Designing a minibinder against a Roizmanbacteria protein

The target is a protein from Candidatus Roizmanbacteria that contains a mannosyl-glycoprotein endo-beta-N-acetylglucosamidase-like domain.

Target sequence: MKKTITSSLFISILLFLPSFFPSMAYAQKTAENSAELINYQVQENSTIRFIKTKIVIKKVLDKYNSPLANSAETFTSTCIALDFDCYLLPAIAGLESSFGLYVYSNSNNPFGWGRGHTLFPNWSIAIKTVGKKLKEDYIDKGANSIEKIAPIYAESPTWALRVSYFRQIFEKEETNINFILTEKGVKL

The binder has 65 residues and meets it with two helices joined by a loop.

Starting binder sequence: DDDDDEEDRRKLAVLLQHLPQLQQLLAIPIASGSPGDEDLIREIERAIRNQRAEIAAFLRRLAAR

Computed backbone of the complex, before any changes:
Amino acid sequence: MKKTITSSLFISILLFLPSFFPSMAYAQKTAENSAELINYQVQENSTIRFIKTKIVIKKVLDKYNSPLANSAETFTSTCIALDFDCYLLPAIAGLESSFGLYVYSNSNNPFGWGRGHTLFPNWSIAIKTVGKKLKEDYIDKGANSIEKIAPIYAESPTWALRVSYFRQIFEKEETNINFILTEKGVKL
Amino acid sequence: DDDDDEEDRRKLAVLLQHLPQLQQLLAIPIASGSPGDEDLIREIERAIRNQRAEIAAFLRRLAAR
């Protein structure tokens, strides 16, 4: 008798707590509104990021008189579409071919694939093909940093350090541009 | 309705923050004058026009309330 009453009272207490759940409905509405604003912010930030990244890549490659400077759009769209570090492919090209200045004749291979002998029809296809391979075969399998890619990608024990050196060149240029964009504008 | 106004004001604040950044980004290829920057300049100018149009649309909706 008392056990049955205790169970019924326990159920009644849980059902009586609907007033406790209005805060959950409010939290759900607030979360939905926050998600919409976050999506809007992400979309607008993506436009700034795309343009900034392209400017960084082109500006660095222009400084090196690189034939890849005109591929800055392809580098940027590739890394953003595949969701990986936008300076990874340009940095590898820096190490492997001096940003495309020194490639196996007519290969369009700035990344050292096939020890430089892999042939691509043009720079754009090379960038997209190598980017997709890095994403699918390395990054998605847990090799999501230069240090983790190095033992799989390259034979040289100094590859990671040297790629990181070239990556820093792009990072420094981005820092300079970010300073311009986020400066208070105090030019007094 | 008040929630809709607050959401529109927050989205407008995002655009007002980003428009000056696009203008500063535009200045870079203009100042450098590098070959091949013409398409980049047009892309940034289009983004600025699009953001200005969105700002004007938000301002009209807020003024109508």
């Amino acid at each position: 008798m008392k056990k049955t009453i205790t169970s019924s009272l326990f159920i009644s207490i849980l059902l009586f707590l609907p007033s406790f759940f209005p805060s959950m409905a409010y939290a759900q509405k607030t979360a939905e509104n926050s998600a919409e604003l976050i999506n809007y912010q992400v979309q607008e930030n993506s436009t700034i990021r795309f343009i900034k990244t392209k400017i960084v890549i082109k500006k660095v490659l222009d400084k090196y008189n690189s034939p890849l400077a005109n591929s800055a759009e392809t580098f940027t769209s590739t890394c953003i579409a595949l969701d990986f570090d936008c300076y990874l492919l340009p940095a590898i090209a820096g190490l492997e071919s001096s940003f495309g200045l020194y490639v196996y004749s007519n290969s369009n291979n700035p990344f050292g694939w096939g020890r430089g002998h892999t042939l691509f029809p043009n720079w754009s296809i090379a960038i997209k093909t190598v980017g997709k391979k890095l994403k699918e075969d390395y990054i998605d399998k847990g090799a999501n940093s230069i240090e983790k890619i190095a033992p799989i990608y390259a034979e040289s024990p100094t590859w990671a350090l040297r790629v990181s050196y070239f990556r820093q060149i792009f990072e420094k240029e981005e820092t300079n541009i970010n300073f311009i964009l986020t400066e208070k504008g105090v030019k007094l | 309705d008040d929630d809709d106004d607050e959401e529109d004001r927050r989205k407008l604040a995002v655009l007002l923050q980003h428009l000056p950044q696009l203008q500063q980004l535009l200045a870079i290829p203009i100042a450098s004058g590098s070959p091949g920057d013409e398409d980049l300049i047009r892309e940034i100018e289009r983004a600025i026009r699009n953001q200005r149009a969105e700002i004007a649309a938000f301002l009209r909706r807020l003024a109508a309330r």

The site is mostly helical. The target's Ile48, Ile51, Ile55, Ile177 and Leu181 form a hydrophobic patch, with Glu36, Tyr40, Glu44 and Asn45 toward one end and Lys54, Lys58 and Asp62 toward the other. All structures and binding effects described here are computed predictions, not measurements. Each candidate makes substitutions in the binder and is compared with the best design so far, initially the starting sequence.

1. What happens when Gly36Gln in the loop is combined with Ala47Ile in helix 2? Prediction: The pair is predicted to impair binding severely and is discarded. Originally, Gly36 only grazes target Lys58 and Asn70, as Ala47 does target Thr47 and Ile51. With the larger residues, the binder cannot be placed reliably. Crowding or lost loop flexibility may be responsible, but neither substitution is tested alone.

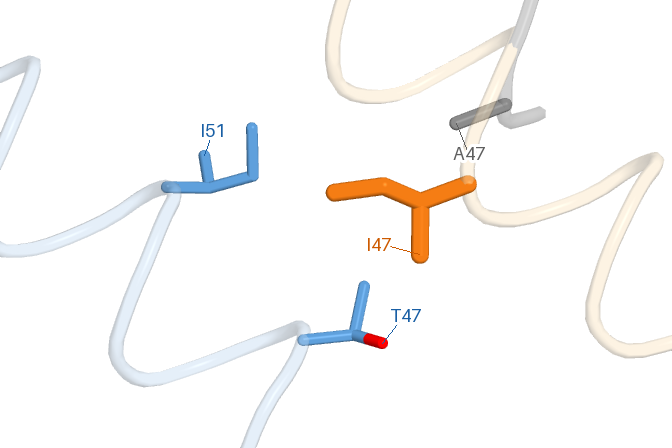
Ala47Ile is shown with the old side chain in gray, the new one in orange, and target Thr47 and Ile51 in blue. Only one of the repeated predictions is pictured each time, with dashes for its possible hydrogen bonds; the description keeps to bonds found in a majority of the models.

2. How does Leu40Lys in helix 2 fare? Prediction: It is predicted to be highly damaging and is dropped. Leucine rests against target Lys54 and Ile55, whereas the lysine candidate has no dependable binding arrangement. A charge probably suits this hydrophobic contact poorly.

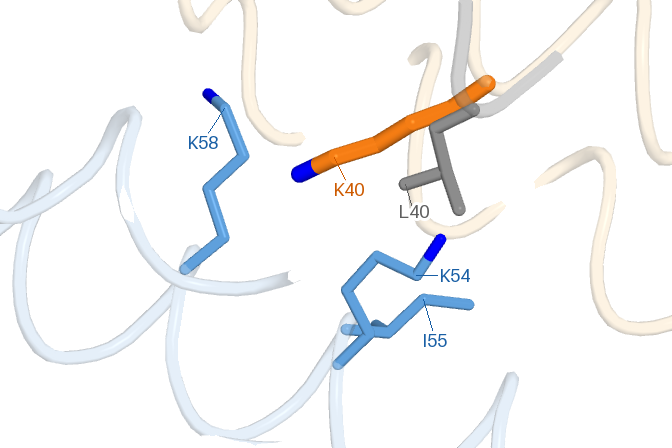
Leu40Lys is overlaid on the earlier design's pose, beside target Lys54, Ile55 and Lys58.

3. What does Glu7Ala do in helix 1? Prediction: The substitution is predicted to be neutral and is not kept. Glutamate sits near the similarly charged target Glu36, while alanine makes no lasting contact. Binder Glu54 also gains a hydrogen bond to target Tyr40. Removing this repulsion is apparently not enough to matter.

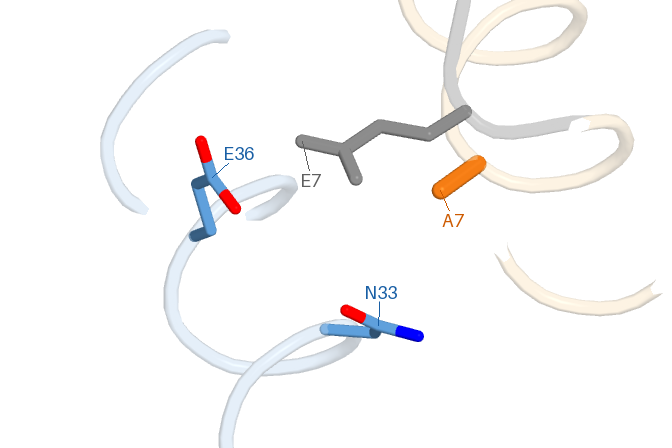
Glu7Ala appears with target Asn33 and Glu36.

4. What is the effect of Ser34Asn in the loop? Prediction: Predicted affinity is about the same, so serine stays. Serine only brushes target Lys58 and Asp62, whereas asparagine lies against Asp62 and hydrogen-bonds to it. Binder Pro35, however, loses its backbone hydrogen bond to target Lys58, which may cancel the gain.

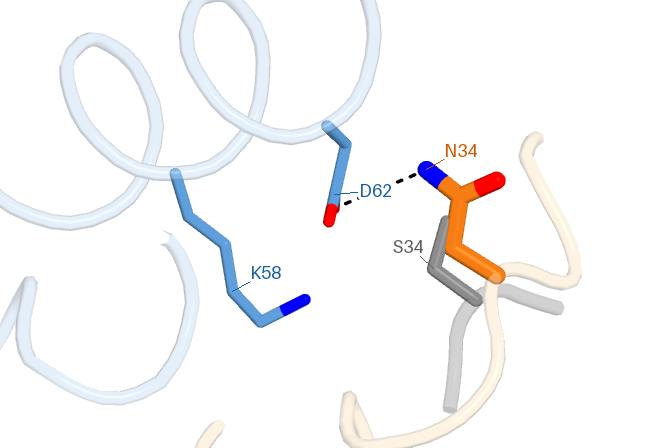
Ser34Asn is shown beside target Lys58 and Asp62.

5. How does the interface respond to Ile28Phe in helix 1? Prediction: The modelled interface deteriorates, and isoleucine is retained. The ring keeps the contacts with target Ile55 and Ile177 and adds Ile180. Other contacts form elsewhere, but binder Val14 and Leu15 lose their packing against target Glu44, as His18 does against target Asn45. The ring may fit only by shifting the helix.

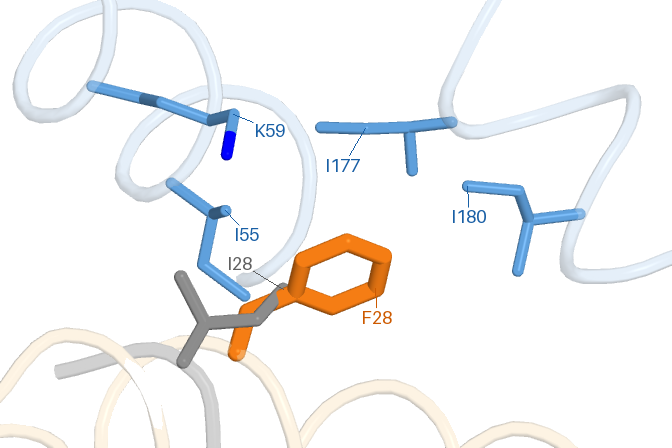
Ile28Phe is drawn among target Ile55, Lys59, Ile177 and Ile180.

6. What follows from Glu7Arg in helix 1 together with Glu54Lys in helix 2? Prediction: The pair is predicted to improve binding, and this becomes the best design so far. The old glutamates lie near target Glu36 and Glu44, respectively. Now Arg7 forms a salt bridge with Glu36, and Lys54 with Glu44. Turning repulsion into attraction is the likely benefit, though the share of each substitution is unknown.

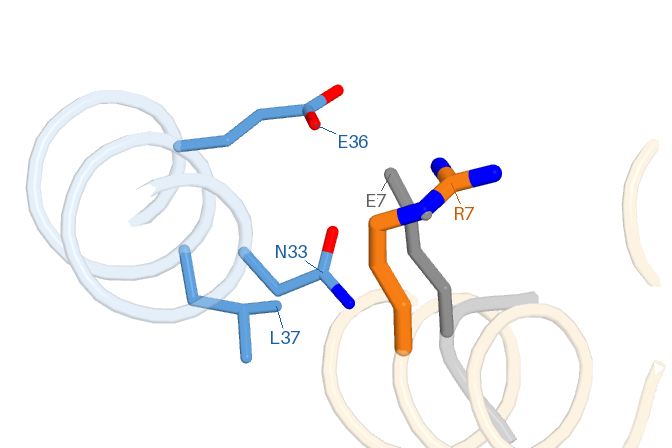
Glu7Arg is shown with target Asn33, Glu36 and Leu37.

7. How does His18Asn in helix 1 compare? Prediction: Predicted affinity increases, and Asn18 is carried forward with Arg7 and Lys54. Histidine lies against target Glu44, Asn45 and Ile48 and hydrogen-bonds to Asn45. Asparagine preserves that bond and the Ile48 contact, while binder Asp3 gains a salt bridge with target Lys29. The smaller polar residue may let the helix settle more comfortably.

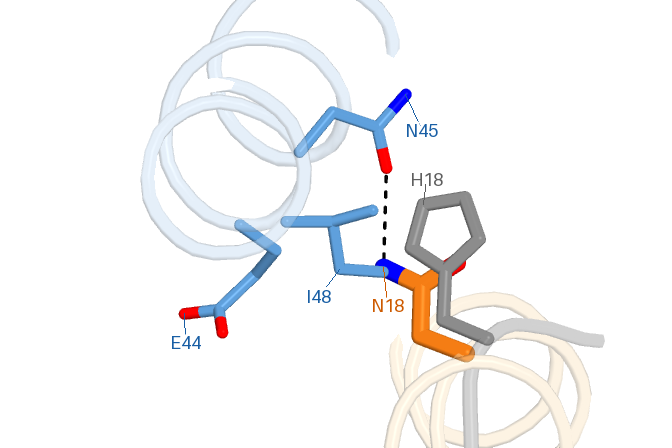
His18Asn appears beside target Glu44, Asn45 and Ile48.

8. What comes of pairing Pro29Val in helix 1 with Ile44Thr in helix 2? Prediction: Together they are predicted to be tolerated, without a gain, and neither is adopted. Valine reaches target Ile55 where proline has no stable contact, but threonine largely gives up isoleucine's packing against target Ile51. Binder Ile28 trades target Ile55 for Ile180, and binder Ser32 hydrogen-bonds to target Lys59. Gains and losses may balance.

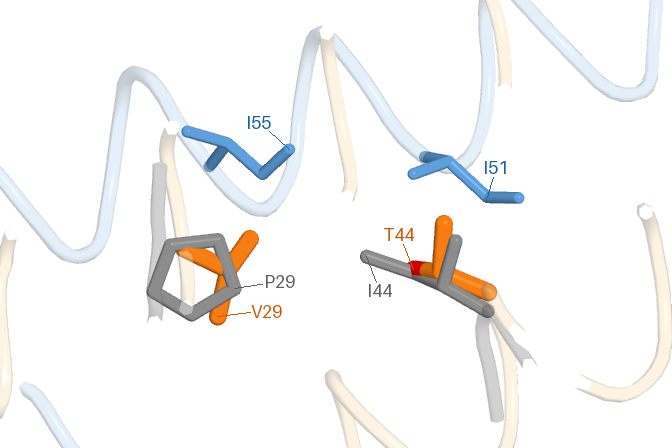
Ile44Thr and Pro29Val are drawn with target Ile51 and Ile55.

9. What does Lys11Asn change in helix 1? Prediction: It is predicted to be deleterious, so lysine remains. Lysine lies along target Glu36, Leu37 and Tyr40 and forms a salt bridge with Glu36. Asparagine keeps only the Tyr40 contact, and binder Leu15 loses its own contact with that ring. Both length and positive charge seem useful here.

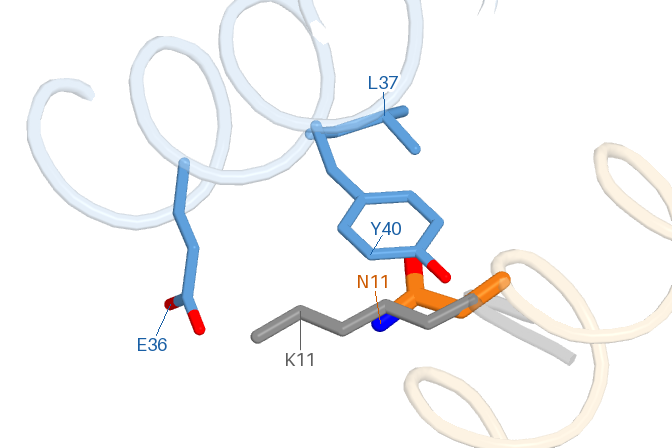
Lys11Asn is shown with target Glu36, Leu37 and Tyr40.

10. How do Gln24Tyr and Ile28Trp behave together in helix 1? Prediction: Predicted affinity decreases, and both are set aside. Tyrosine adds target Ile180 to glutamine's contacts with Leu181 and Lys184. Tryptophan keeps target Ile55 but exchanges Ile177 for Lys59. Among other shifts, binder Leu40 comes away from target Ile55. Excess bulk at position 28 would agree with Ile28Phe, although tyrosine may also contribute.

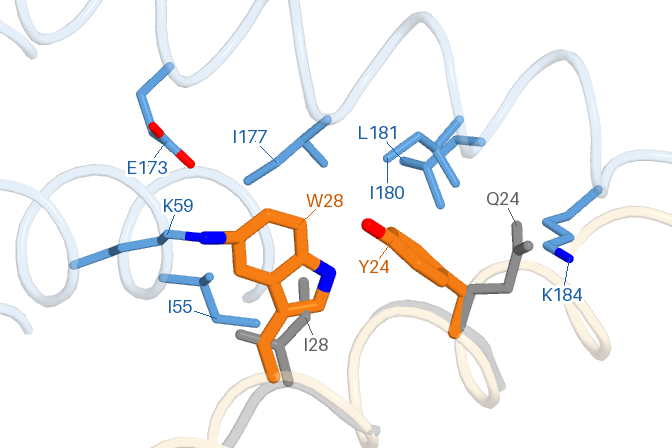
Gln24Tyr and Ile28Trp appear amid target residues including Ile55, Lys59, Ile177, Ile180, Leu181 and Lys184.

11. What about Gln24Leu alone? Prediction: The modelled interface is essentially unchanged, and glutamine stays. Both residues lean on target Leu181 and Lys184, suggesting that this contact needs neither the amide nor extra hydrophobicity.

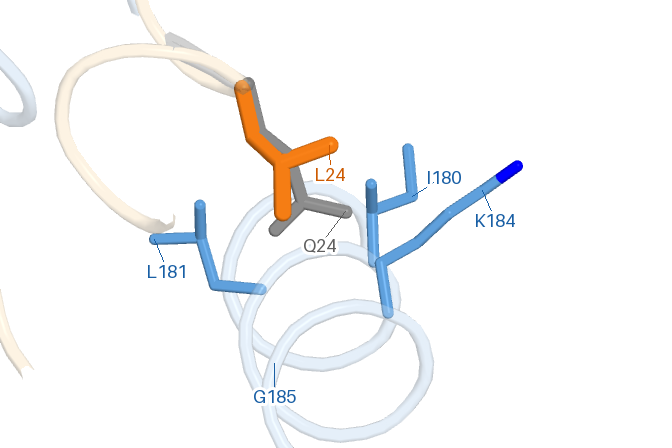
Gln24Leu is drawn beside target Ile180, Leu181, Lys184 and Gly185.

12. What results from Leu25Ile in helix 1? Prediction: The substitution is predicted to impair binding and is rejected. Leucine nestles among target Ile48, Ile51, Lys52, Ile55 and Leu181, of which isoleucine retains only Leu181. Binder Gln24 and Ile28 also lose target Leu181 and Ile55, respectively. Isoleucine is the same size but branches nearer the backbone, so shape probably matters here.

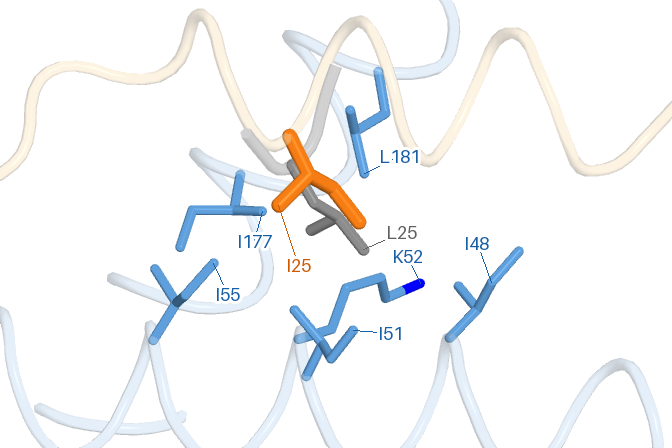
Leu25Ile is shown among target Ile48, Ile51, Lys52, Ile55, Ile177 and Leu181.

13. How does Gln17Ser in helix 1 turn out? Prediction: It is predicted to be neutral and is not carried forward. Neither residue consistently touches the target, which may explain the result. Elsewhere, binder Asn18 gains a hydrogen bond to the backbone of target Glu44, while binder Asp3 loses its salt bridge and Phe58 its packing against target Tyr40.

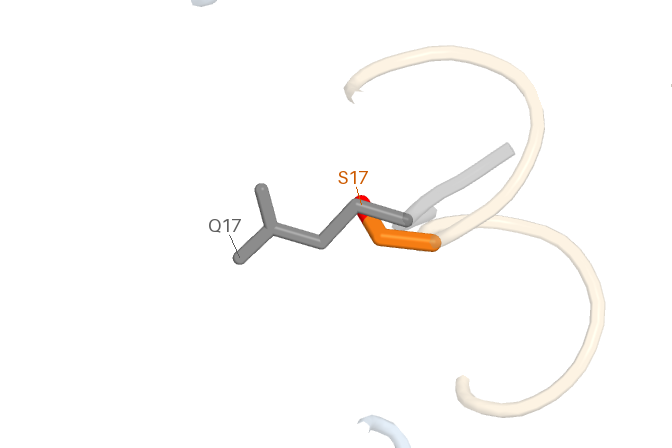
Gln17Ser is shown with no target residue close enough to draw.

14. What happens with Ile28Pro in helix 1? Prediction: Proline is predicted to be damaging, so isoleucine stays. Both touch target Ile55 and Ile177, and binder Arg7 and Gln24 even gain hydrogen bonds, so the contacts do not explain the outcome. Proline lacks a backbone amide hydrogen and may disturb the helix.

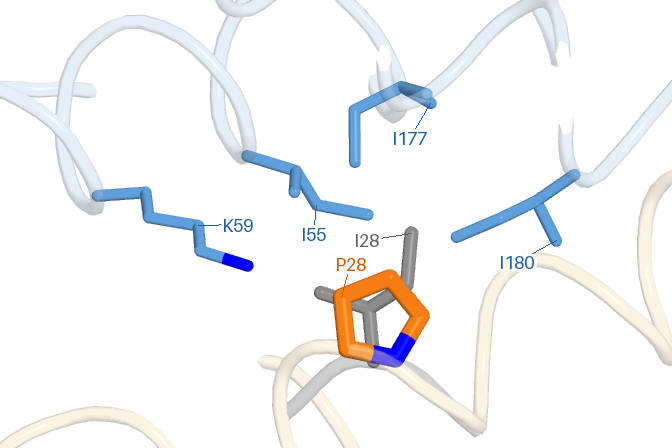
Ile28Pro appears with target Ile55, Lys59, Ile177 and Ile180.

15. What is the effect of Phe58Tyr in helix 2? Prediction: Predicted affinity holds roughly steady, and phenylalanine is kept. Its ring rests on target Tyr40, which the new tyrosine only skims. Close packing here appears to contribute little.

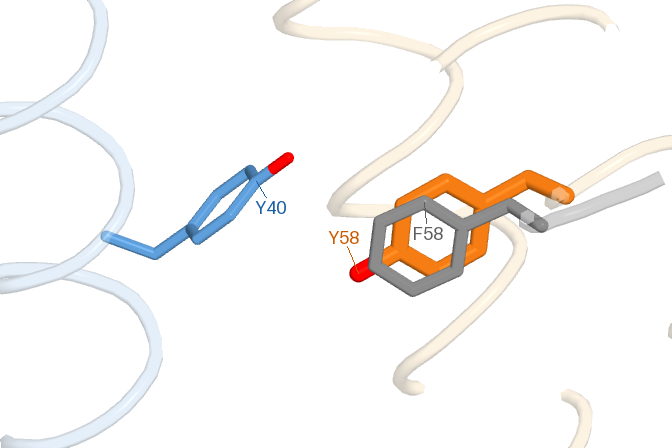
Phe58Tyr is drawn next to target Tyr40.

16. How does Leu40Glu in helix 2 fare? Prediction: It is predicted to be strongly deleterious and is discarded. Leucine sits against target Ile55, whereas glutamate makes only glancing contact with Lys54, Ile55 and Lys58. Binder Asp37 and Glu43 no longer lie near like charges on the target, but this does not compensate. Since lysine also fares badly, losing the hydrophobic side chain is the likely common cause.

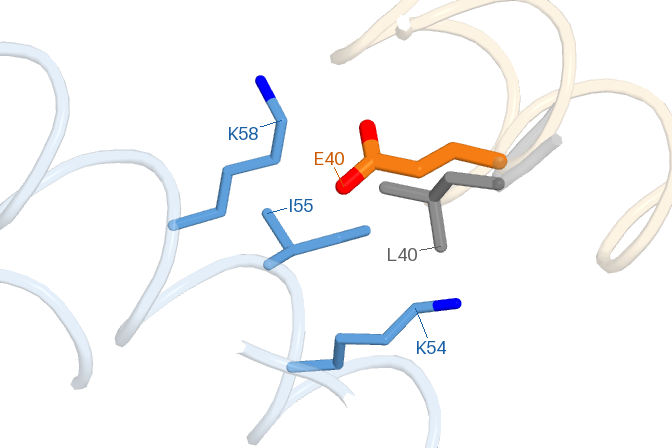
Leu40Glu is shown beside target Lys54, Ile55 and Lys58.

17. What does Leu22Arg do in helix 1? Prediction: The modelled interface deteriorates sharply, and leucine is retained. Leucine contacts target Ile48, but with arginine no trustworthy placement of the binder emerges. A long, charged side chain is probably hard to accommodate against this nonpolar surface.

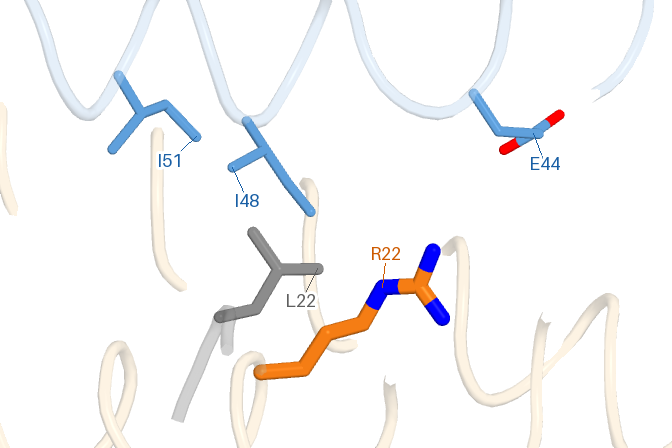
Leu22Arg is overlaid on the earlier design's pose, with target Glu44, Ile48 and Ile51.

The best design overall is candidate 7, which carries Glu7Arg, His18Asn and Glu54Lys. It is predicted to bind far better than the starting design, and its interface is modelled with confidence.

Final binder sequence: DDDDDERDRRKLAVLLQNLPQLQQLLAIPIASGSPGDEDLIREIERAIRNQRAKIAAFLRRLAAR

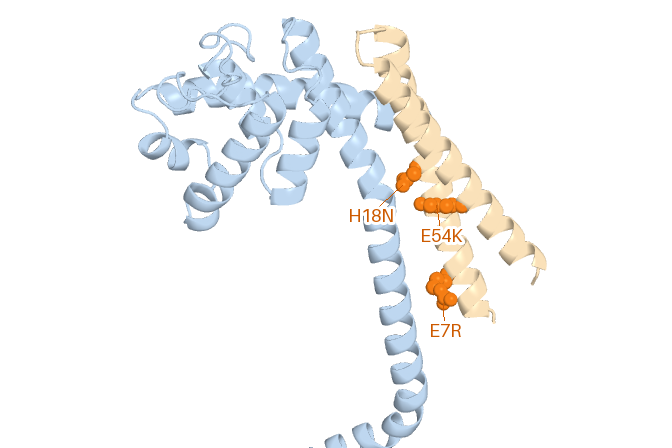
The final complex shows the target in pale blue and the binder in pale orange, with side chains that differ from the start as orange spheres.

Against this target, the predictions favor a closely fitted aliphatic center. Binder Leu22, Leu25, Ile28 and Leu40, accompanied by Ile44, cover the patch around target Ile48, Ile51 and Ile55. Beside it, they favor long, positive side chains at binder positions 7, 11 and 54, facing target Glu36 and Glu44, although Arg7 and Lys54 are assessed only together. At position 18 they prefer a compact asparagine that hydrogen-bonds to target Asn45.

Binder positions 17, 24, 34 and 58 each accept a substitution with little predicted effect. The changes to avoid, according to the predictions, are charge of either sign at position 40, arginine at 22, isoleucine at 25, aromatic rings or proline at 28, asparagine in place of Lys11, and the combination of Gly36Gln with Ala47Ile.